Shaping an antibody Fv against RNA polymerase subunit sigma-70

A helix that mixes charged side chains with leucines, then runs into a polar loop, poses a chemical problem: a binder must cover the greasy patches while satisfying the polar groups it buries. This target, RNA polymerase subunit sigma-70 or possibly one domain of it, presents such a site. Nothing here is measured in a lab: all structures and outcomes are computed.

Target sequence: MTKTEIKESLLEQLRLQNKTSDFYLDLVSDYMDYWSLKKKLITDIRKKGIRYETVNGNGIEVEKPNESVTNLPKITTAMLKILNDLNLKEPLSNSSAEDDYL

Starting antibody: VH: EVQLLESGGGVVQPGGSLRLSCAASGFTFKNSDMNWVRQAPGRGLEWVSAIHHQPGIKYYADSVKGRFTISRDNSKNTLYLQMNSLRAEDTAVYYCAKFLLGPSLSSSRRARDYWGQGTLVTVSS VL: DIVMTQSPLSLPVTPGEPASISCRSSQSLVYYNGKNYLDWYLQKPGQSPQLLIYLASNRASGVPDRFSGSGSGTDFTLKISRVEAEDVGVYYCMQRLLHPYTFGQGTRLEIK

This is the structural model for those sequences.
């Protein structure tokens, strides 16, 4: 799903619950920012792996843990908290939004 | 095909109770928000109640709040309306309806709502 | 509650001529997604209501293109470019921005 499709799904779920104030819109915006950040963290892990080589402050080549790995679960937890606090389900794809199976 | 079939209407005295049922088929009932709409004889449409797909979230028109309870049984694909303390002004045909969700997530074939045929409730002495 | 007001309440029309129905809401029906949560329904004699127009301007599946909706905010219009005998019935606007959802009073369209 695109970022726009996800956001619209969340906003529709809020409207159906009469949750239409700016507070709820701001939390959806936070969720979408975390969603974008999560994709960047996953991309960084795919490029660098779970550890990577770099040069420390003394000019020595070292191997360090990739902080994207440790940050990814924090972002996921924040995203899940927003969904739970607002009583929202993860956005459905177009095929999942077709709840009429004929 | 999508079908909504109401039942449970009838004649009842003021202060009495009735339970309406709406049997649903042709769509994923558990993921759908459902509504009751009524129409008094010779009168316009009045929305009565809705239940979100998360069944603890329910809405009522002020005219029925405290007297009517909407509920659902997802295992039976059935929507209910429990009507207590009935009054003459509750006399109406009661429709069960599934309203259209946002169009960006629907195909053109599915850009419609669905209504049952209605069930008549008459409250009279 | 959002009050919906329709005019006219009675609309006699000569077949083949255009028809126009107005609907006004007591507050804006625009949501943060830019869409107007205003639908139009037709109830033909002896039938359940059926959706004609959703989100102010979109025709529902199977609705002829002689039906069109327009408007934004608080003022909305349903137009029929050439009325046919099968268009007889009562037309309702309904807002579904917020519960409780509310209908206009209805406009009875008749062939004169």
């Amino acid at each position: 799903m695109t970022k726009t499709e996800i956001k619209e799904s969340l906003l529709e779920q809020l409207r159906l619950q009469n949750k239409t104030s700016d507070f709820y819109l701001d939390l959806v915006s936070d969720y979408m920012d975390y969603w974008s950040l999560k994709k960047k963290l996953i991309t960084d892990i795919r490029k660098k792996g779970i550890r990577y080589e770099t040069v420390n402050g003394n000019g020595i080549e070292v191997e360090k843990p990739n902080e994207s790995v440790t940050n990814l679960p924090k972002i996921t937890t924040a995203m899940l908290k927003i969904l739970n606090d607002l009583n929202l389900k993860e956005p459905l794809s177009n095929s999942s939004a077709e709840d009429d199976y004929l | 095909e999508v079908q909504l079939l109401e039942s449970g209407g009838g004649v009842v005295q003021p202060g009495g109770s009735l339970r309406l049922s709406c049997a649903a088929s042709g769509f994923t009932f558990k993921n759908s928000d459902m509504n009751w709409v009524r129409q008094a004889p010779g009168r316009g449409l009045e929305w009565v109640s809705a239940i979100h797909h998360q069944p603890g979230i329910k809405y009522y028109a002020d005219s029925v709040k405290g007297r009517f309870t909407i509920s659902r049984d997802n295992s039976k694909n059935t929507l209910y309306l429990q009507m207590n303390s009935l009054r003459a002004e509750d006399t109406a045909v009661y429709y069960c309806a599934k309203f259209l969700l946002g169009p960006s997530l629907s195909s053109s074939r599915r850009a419609r709502d669905y209504w049952g045929q209605g069930t008549l409730v008459t409250v009279s002495s | 509650d959002i009050v919906m007001t329709q005019s006219p309440l009675s609309l006699p029309v000569t077949p083949g001529e255009p028809a126009s129905i107005s609907c006004r809401s007591s507050q804006s029906l625009v949501y943060y997604n830019g869409k107007n949560y205003l639908d139009w329904y037709l109830q033909k004699p002896g039938q359940s209501p059926q959706l004609l127009i959703y989100l102010a301007s979109n025709r529902a599946s199977g609705v002829p293109d002689r039906f069109s909706g327009s408007g934004s905010g608080t003022d909305f219009t349903l137009k029929i470019s050439r009325v046919e005998a099968e268009d007889v019935g009562v037309y309702y606007c309904m807002q579904r921005l917020l519960h409780p959802y509310t209908f206009g009073q209805g406009t009875r369209l008749e062939i004169k």

Numbering is sequential along each chain. Antibody residues are marked heavy-chain or light-chain; unmarked residues belong to the target.

Round 1 pairs heavy-chain Asp33Asn in CDR-H1 with heavy-chain Gly102Ile in CDR-H3. The aspartate only grazes Leu16, and the glycine Glu12. With both applied, predicted binding goes up, and both are carried forward in the current lead. The asparagine remains marginal, while the isoleucine rests against Glu12. Covering that glutamate's carbon stem may help, though neither mutation is tested alone.

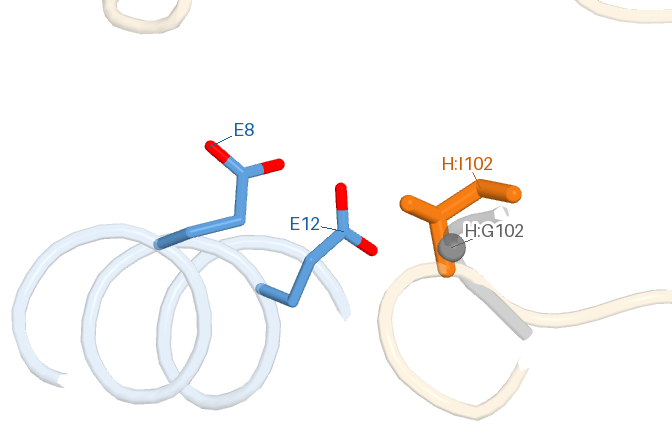
Heavy-chain Gly102Ile near Glu8 and Glu12, with the old residue gray, the new one orange and target residues blue. Here and below, any dashes link polar atoms that lie close in one sampled model; some don't hold up in repeat predictions, and the text doesn't count them.

Round 2 tries heavy-chain Ser32Asp, replacing a CDR-H1 serine that hydrogen-bonds to Asp100. According to the prediction, the antibody holds the target about equally well, so the lead stands. The binding geometry changes and the aspartate merely brushes Tyr101, suggesting that the serine's bond is dispensable.

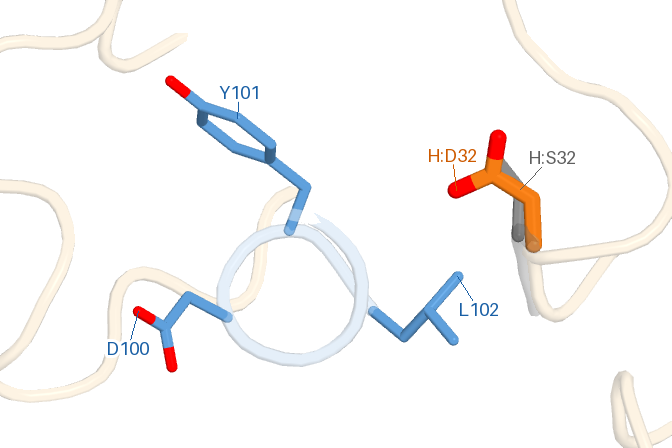
Heavy-chain Ser32Asp with Asp100, Tyr101 and Leu102.

Round 3 evaluates heavy-chain Ile102Tyr, at the residue lying against Glu12. The result is modelled to bind about as tightly as the current lead, which keeps its isoleucine. The tyrosine leans on Arg15 instead, while heavy-chain Leu105 meets Glu12, perhaps making an even trade.

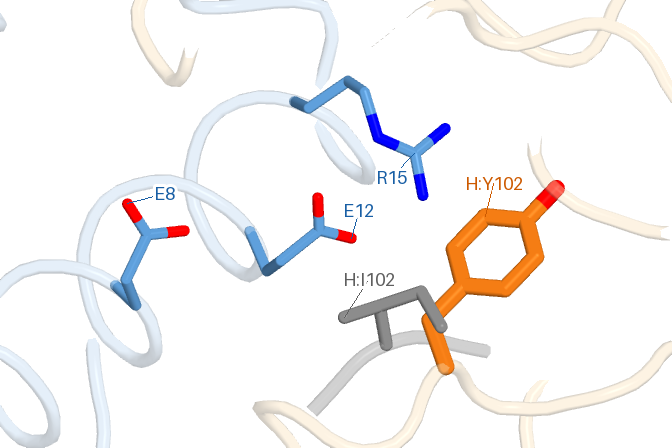
Heavy-chain Ile102Tyr with Glu8, Glu12 and Arg15.

Round 4 combines heavy-chain Asn31Ser with light-chain Tyr31Arg. The asparagine makes a backbone-to-backbone hydrogen bond with Tyr101. The CDR-L1 tyrosine lies against Leu11, Arg15 and Thr20 and bonds to the backbone of Leu11 and Arg15. With these mutations, predicted binding falls sharply, and no reliable complex emerges. Losing the ring and placing a positive charge near Arg15 could explain this, but the serine may contribute.

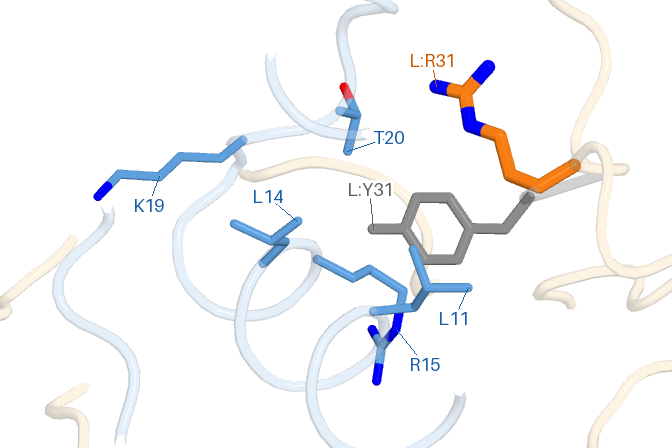
Light-chain Tyr31Arg, overlaid on the earlier design's pose, with Leu11, Leu14, Arg15, Lys19 and Thr20.

Round 5 brings heavy-chain Thr28Pro and light-chain Asn33Leu. The threonine hydrogen-bonds to Asp99, partly through its backbone, and the asparagine to Glu8. The prediction makes this antibody much worse at holding the target. The proline meets Tyr101 and the leucine still touches Glu8, but neither keeps those bonds. The antibody resettles, and light-chain Tyr31 loses its bond to the Arg15 backbone. Either mutation could be responsible.

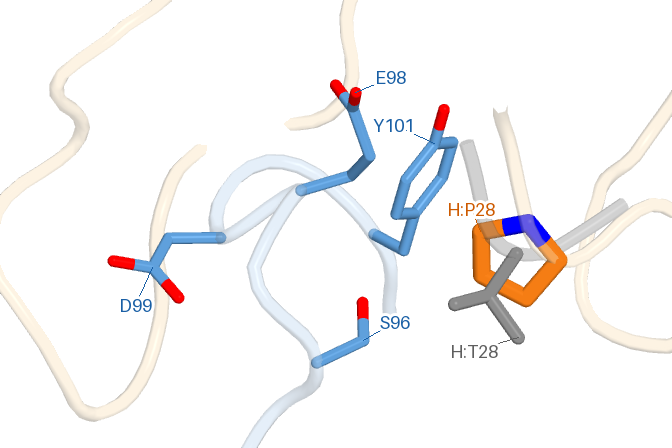
Heavy-chain Thr28Pro with Ser96, Glu98, Asp99 and Tyr101.

Round 6 evaluates heavy-chain Pro103Phe with light-chain His99Trp. The proline skims Leu102; the CDR-L3 histidine contacts Leu16 and bonds to Asn18 through both side chain and backbone. The result is a looser predicted binder than the current lead. The phenylalanine reaches Ser9 and the tryptophan bonds to the Leu16 backbone, but the side-chain bond to Asn18 disappears, as does light-chain Leu98's contact there. Added bulk may disturb the fit around Asn18.

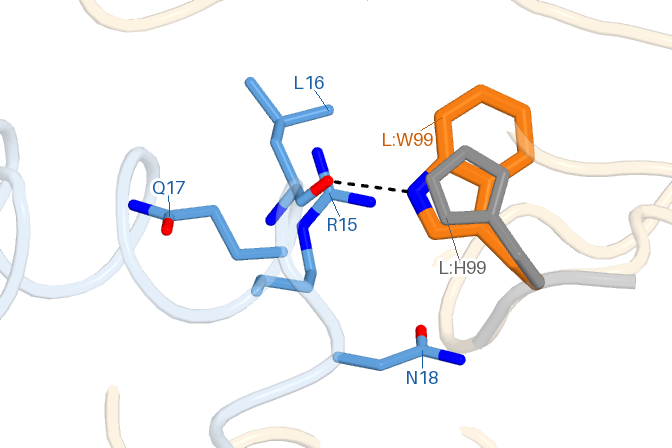
Light-chain His99Trp with Arg15, Leu16, Gln17 and Asn18.

Round 7 makes light-chain Tyr37Leu, replacing a CDR-L1 tyrosine that hydrogen-bonds to Glu12 and lies against Arg15. With this mutation, expected binding drops steeply, and the antibody cannot be placed with confidence. Leucine offers neither a hydroxyl for the glutamate nor a flat ring for the arginine, which probably explains the loss.

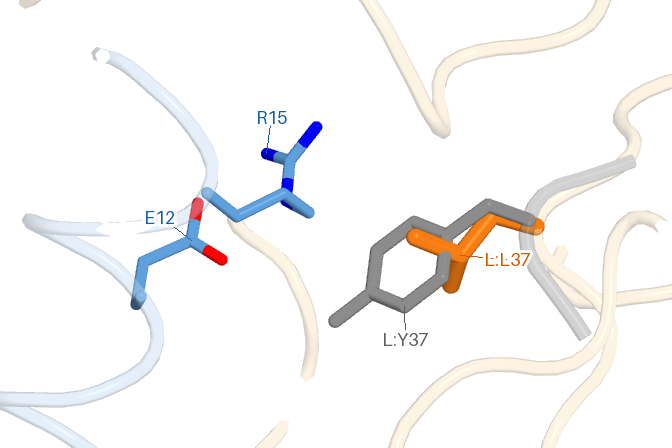
Light-chain Tyr37Leu with Glu12 and Arg15.

Round 8 joins heavy-chain Asn33Ser to light-chain Tyr32Asn. The heavy-chain asparagine grazes Leu16, while the CDR-L1 tyrosine covers Thr20, Ser21 and Leu25 and hydrogen-bonds to Thr20 and Asp22. The predicted hold is about the same, so the lead stays. The serine is equally peripheral, and the new asparagine retains only the Leu25 contact. The tyrosine's bonds apparently add little overall.

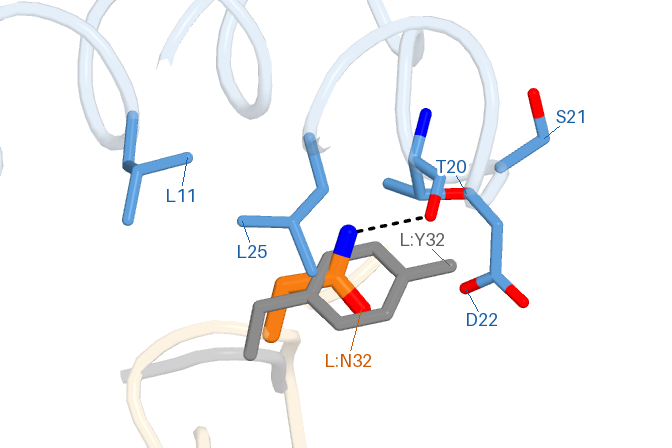
Light-chain Tyr32Asn with Leu11, Thr20, Ser21, Asp22 and Leu25.

Round 9 evaluates heavy-chain Lys98Val with light-chain Tyr37Asn. The CDR-H3 lysine forms a salt bridge with Asp100, and the tyrosine engages Glu12 and Arg15. This variant is computed to bind far more loosely than the current lead. In an altered pose, the valine finds no lasting partner, and the asparagine bonds to Arg15 but misses Glu12. As in round 7, a shorter side chain seems inadequate, although the lost salt bridge may also matter.

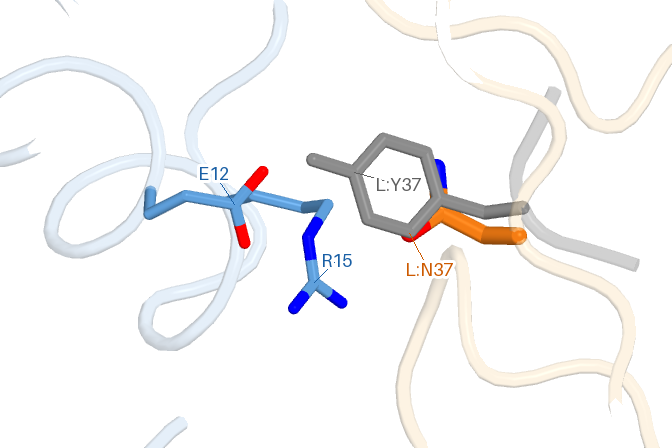
Light-chain Tyr37Asn with Glu12 and Arg15.

Round 10 introduces heavy-chain His53Gln and Pro103Thr. The CDR-H2 histidine sits against Lys89 and Tyr101, while the proline skims Leu102. With both applied, predicted binding goes down. The glutamine hardly reaches Lys89, though the threonine gains Ser9 and Glu12. Both rounds that replace this proline fare worse, so it may shape CDR-H3, but each includes another mutation.

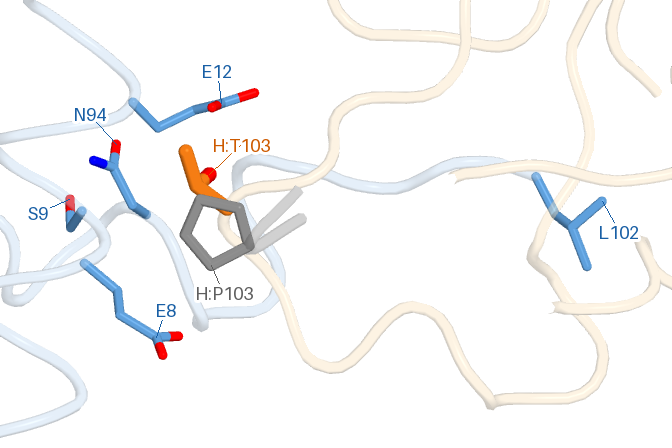
Heavy-chain Pro103Thr with Glu8, Ser9, Glu12, Asn94 and Leu102.

Round 11 pairs heavy-chain Gln54Ala with light-chain Leu98Gln. The glutamine bonds to Asn87 and touches Lys89; the CDR-L3 leucine rests on Asn18 and Thr20. According to the prediction, the hold becomes much weaker. The antibody repositions, the alanine keeps Lys89 without the Asn87 bond, and the new glutamine only brushes Asn18. The lost bond, the lost nonpolar cover or both may be responsible.

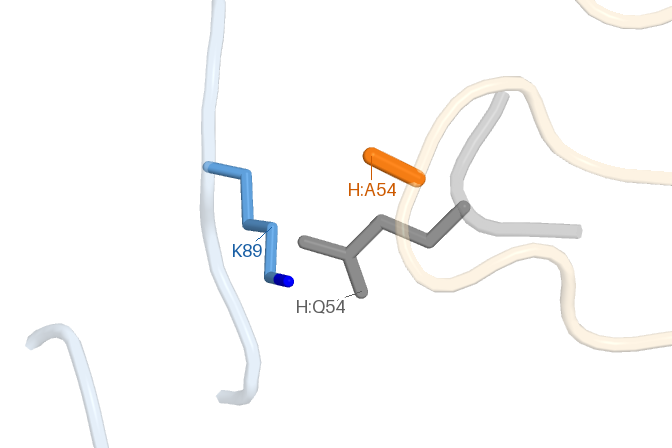
Heavy-chain Gln54Ala near Lys89, with the old binder overlaid on the new pose.

Round 12 evaluates light-chain Tyr31Gln and Leu97Asp. The tyrosine nestles among Leu11, Arg15 and Thr20, and the leucine also contacts Arg15. The result is a far looser predicted binder, with no dependable placement. An aspartate might pair with an arginine, but removing both a ring and a nonpolar neighbour from Arg15 plausibly costs more.

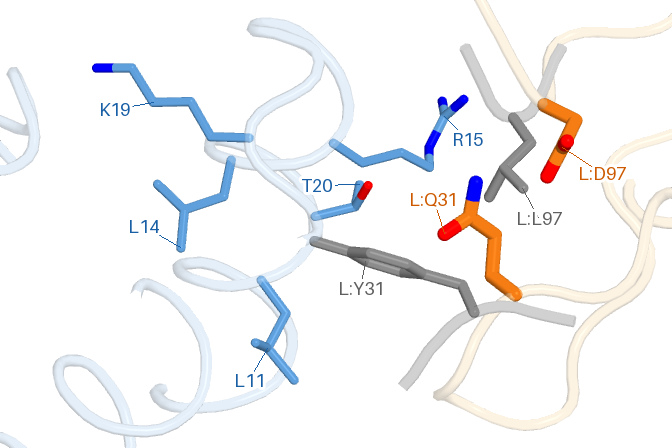
Light-chain Tyr31Gln and Leu97Asp with Leu11, Leu14, Arg15, Lys19 and Thr20.

Round 13 tries heavy-chain Tyr59Lys, where a CDR-H2 tyrosine lies along Gln17 and bonds to its backbone. With the lysine, expected binding declines. Both interactions survive, so local contacts do not explain the result, though the antibody moves and light-chain Leu98 leaves Thr20.

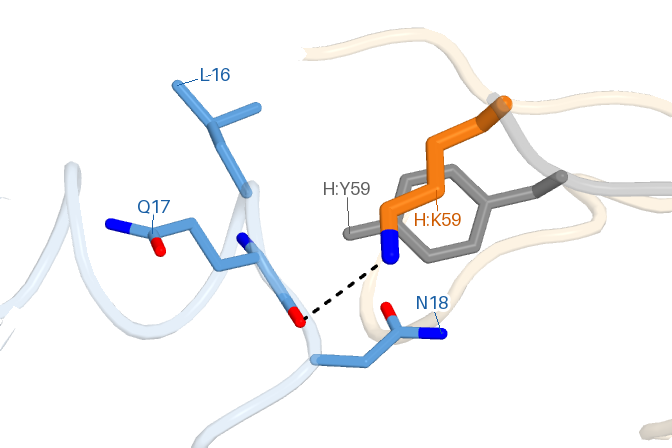
Heavy-chain Tyr59Lys with Leu16, Gln17 and Asn18.

Round 14 makes light-chain Tyr32Leu, at the tyrosine that covers Thr20, Ser21 and Leu25 and bonds to Thr20 and Asp22. The prediction has the antibody holding the target better, and this becomes the current lead. The leucine keeps the packing without the bonds. As the complex adjusts, light-chain Tyr31 bonds to the Lys19 backbone, and heavy-chain Ser104 takes over from light-chain Asn33 in bonding to Glu8. Leucine may allow closer seating than tyrosine while keeping cover that asparagine gives up.

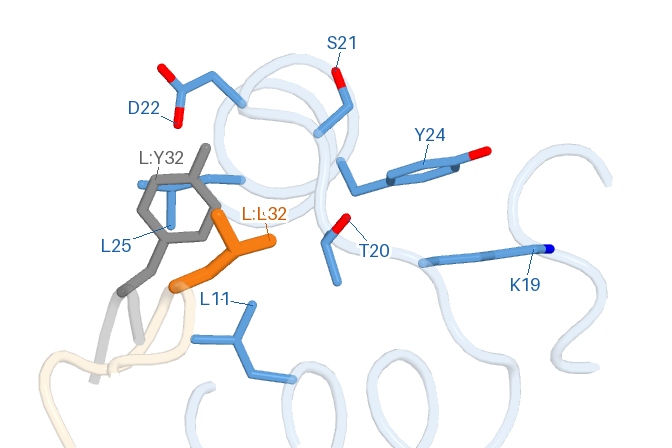
Light-chain Tyr32Leu with Leu11, Lys19, Thr20, Ser21, Asp22, Tyr24 and Leu25.

Round 15 evaluates light-chain Tyr31Leu. This tyrosine contacts Leu11, Arg15 and Thr20 and bonds to the backbone of Leu11, Arg15 and Lys19. The variant is modelled to bind far more loosely than the current lead. The leucine touches only Thr20, and in the changed pose heavy-chain Ile102 leaves Glu12 and heavy-chain Ser104 loses its Glu8 bond. Together with the arginine and glutamine variants, this suggests that the position needs both ring and hydroxyl.

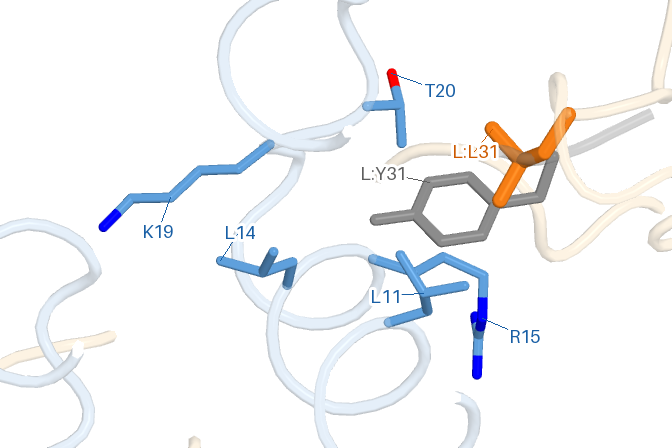
Light-chain Tyr31Leu with Leu11, Leu14, Arg15, Lys19 and Thr20.

The best design is the round 14 lead, carrying heavy-chain Asp33Asn and Gly102Ile and light-chain Tyr32Leu. It is predicted to bind far better than the starting antibody, with a confidently modelled interface.

Final antibody: VH: EVQLLESGGGVVQPGGSLRLSCAASGFTFKNSNMNWVRQAPGRGLEWVSAIHHQPGIKYYADSVKGRFTISRDNSKNTLYLQMNSLRAEDTAVYYCAKFLLIPSLSSSRRARDYWGQGTLVTVSS VL: DIVMTQSPLSLPVTPGEPASISCRSSQSLVYLNGKNYLDWYLQKPGQSPQLLIYLASNRASGVPDRFSGSGSGTDFTLKISRVEAEDVGVYYCMQRLLHPYTFGQGTRLEIK

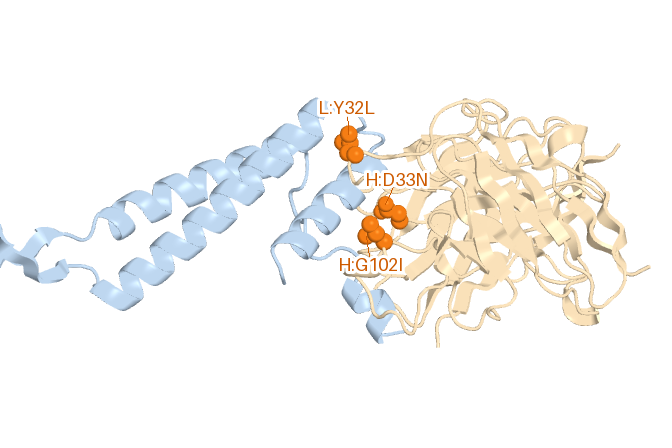
The final complex, with the target pale blue, the antibody pale orange and side chains that differ from the start as orange spheres.

The predictions favor a binder centred on the target's Glu8 to Leu25 stretch. Light-chain Tyr31 and Tyr37 appear to carry the interface, providing rings beside Arg15 and hydroxyls for the target backbone and Glu12. Light-chain position 32 does best with a compact hydrophobic side chain over Thr20, Ser21 and Leu25, and heavy-chain Tyr59 is preferred to lysine at Gln17. Less certainly, because the evidence involves paired mutations, the predictions favor isoleucine or tyrosine at heavy-chain position 102 and keeping light-chain Leu98 and His99 around Asn18. They argue against replacing the anchoring light-chain tyrosines with aliphatic, smaller polar or positively charged residues, and against judging any side chain by its hydrogen bonds alone.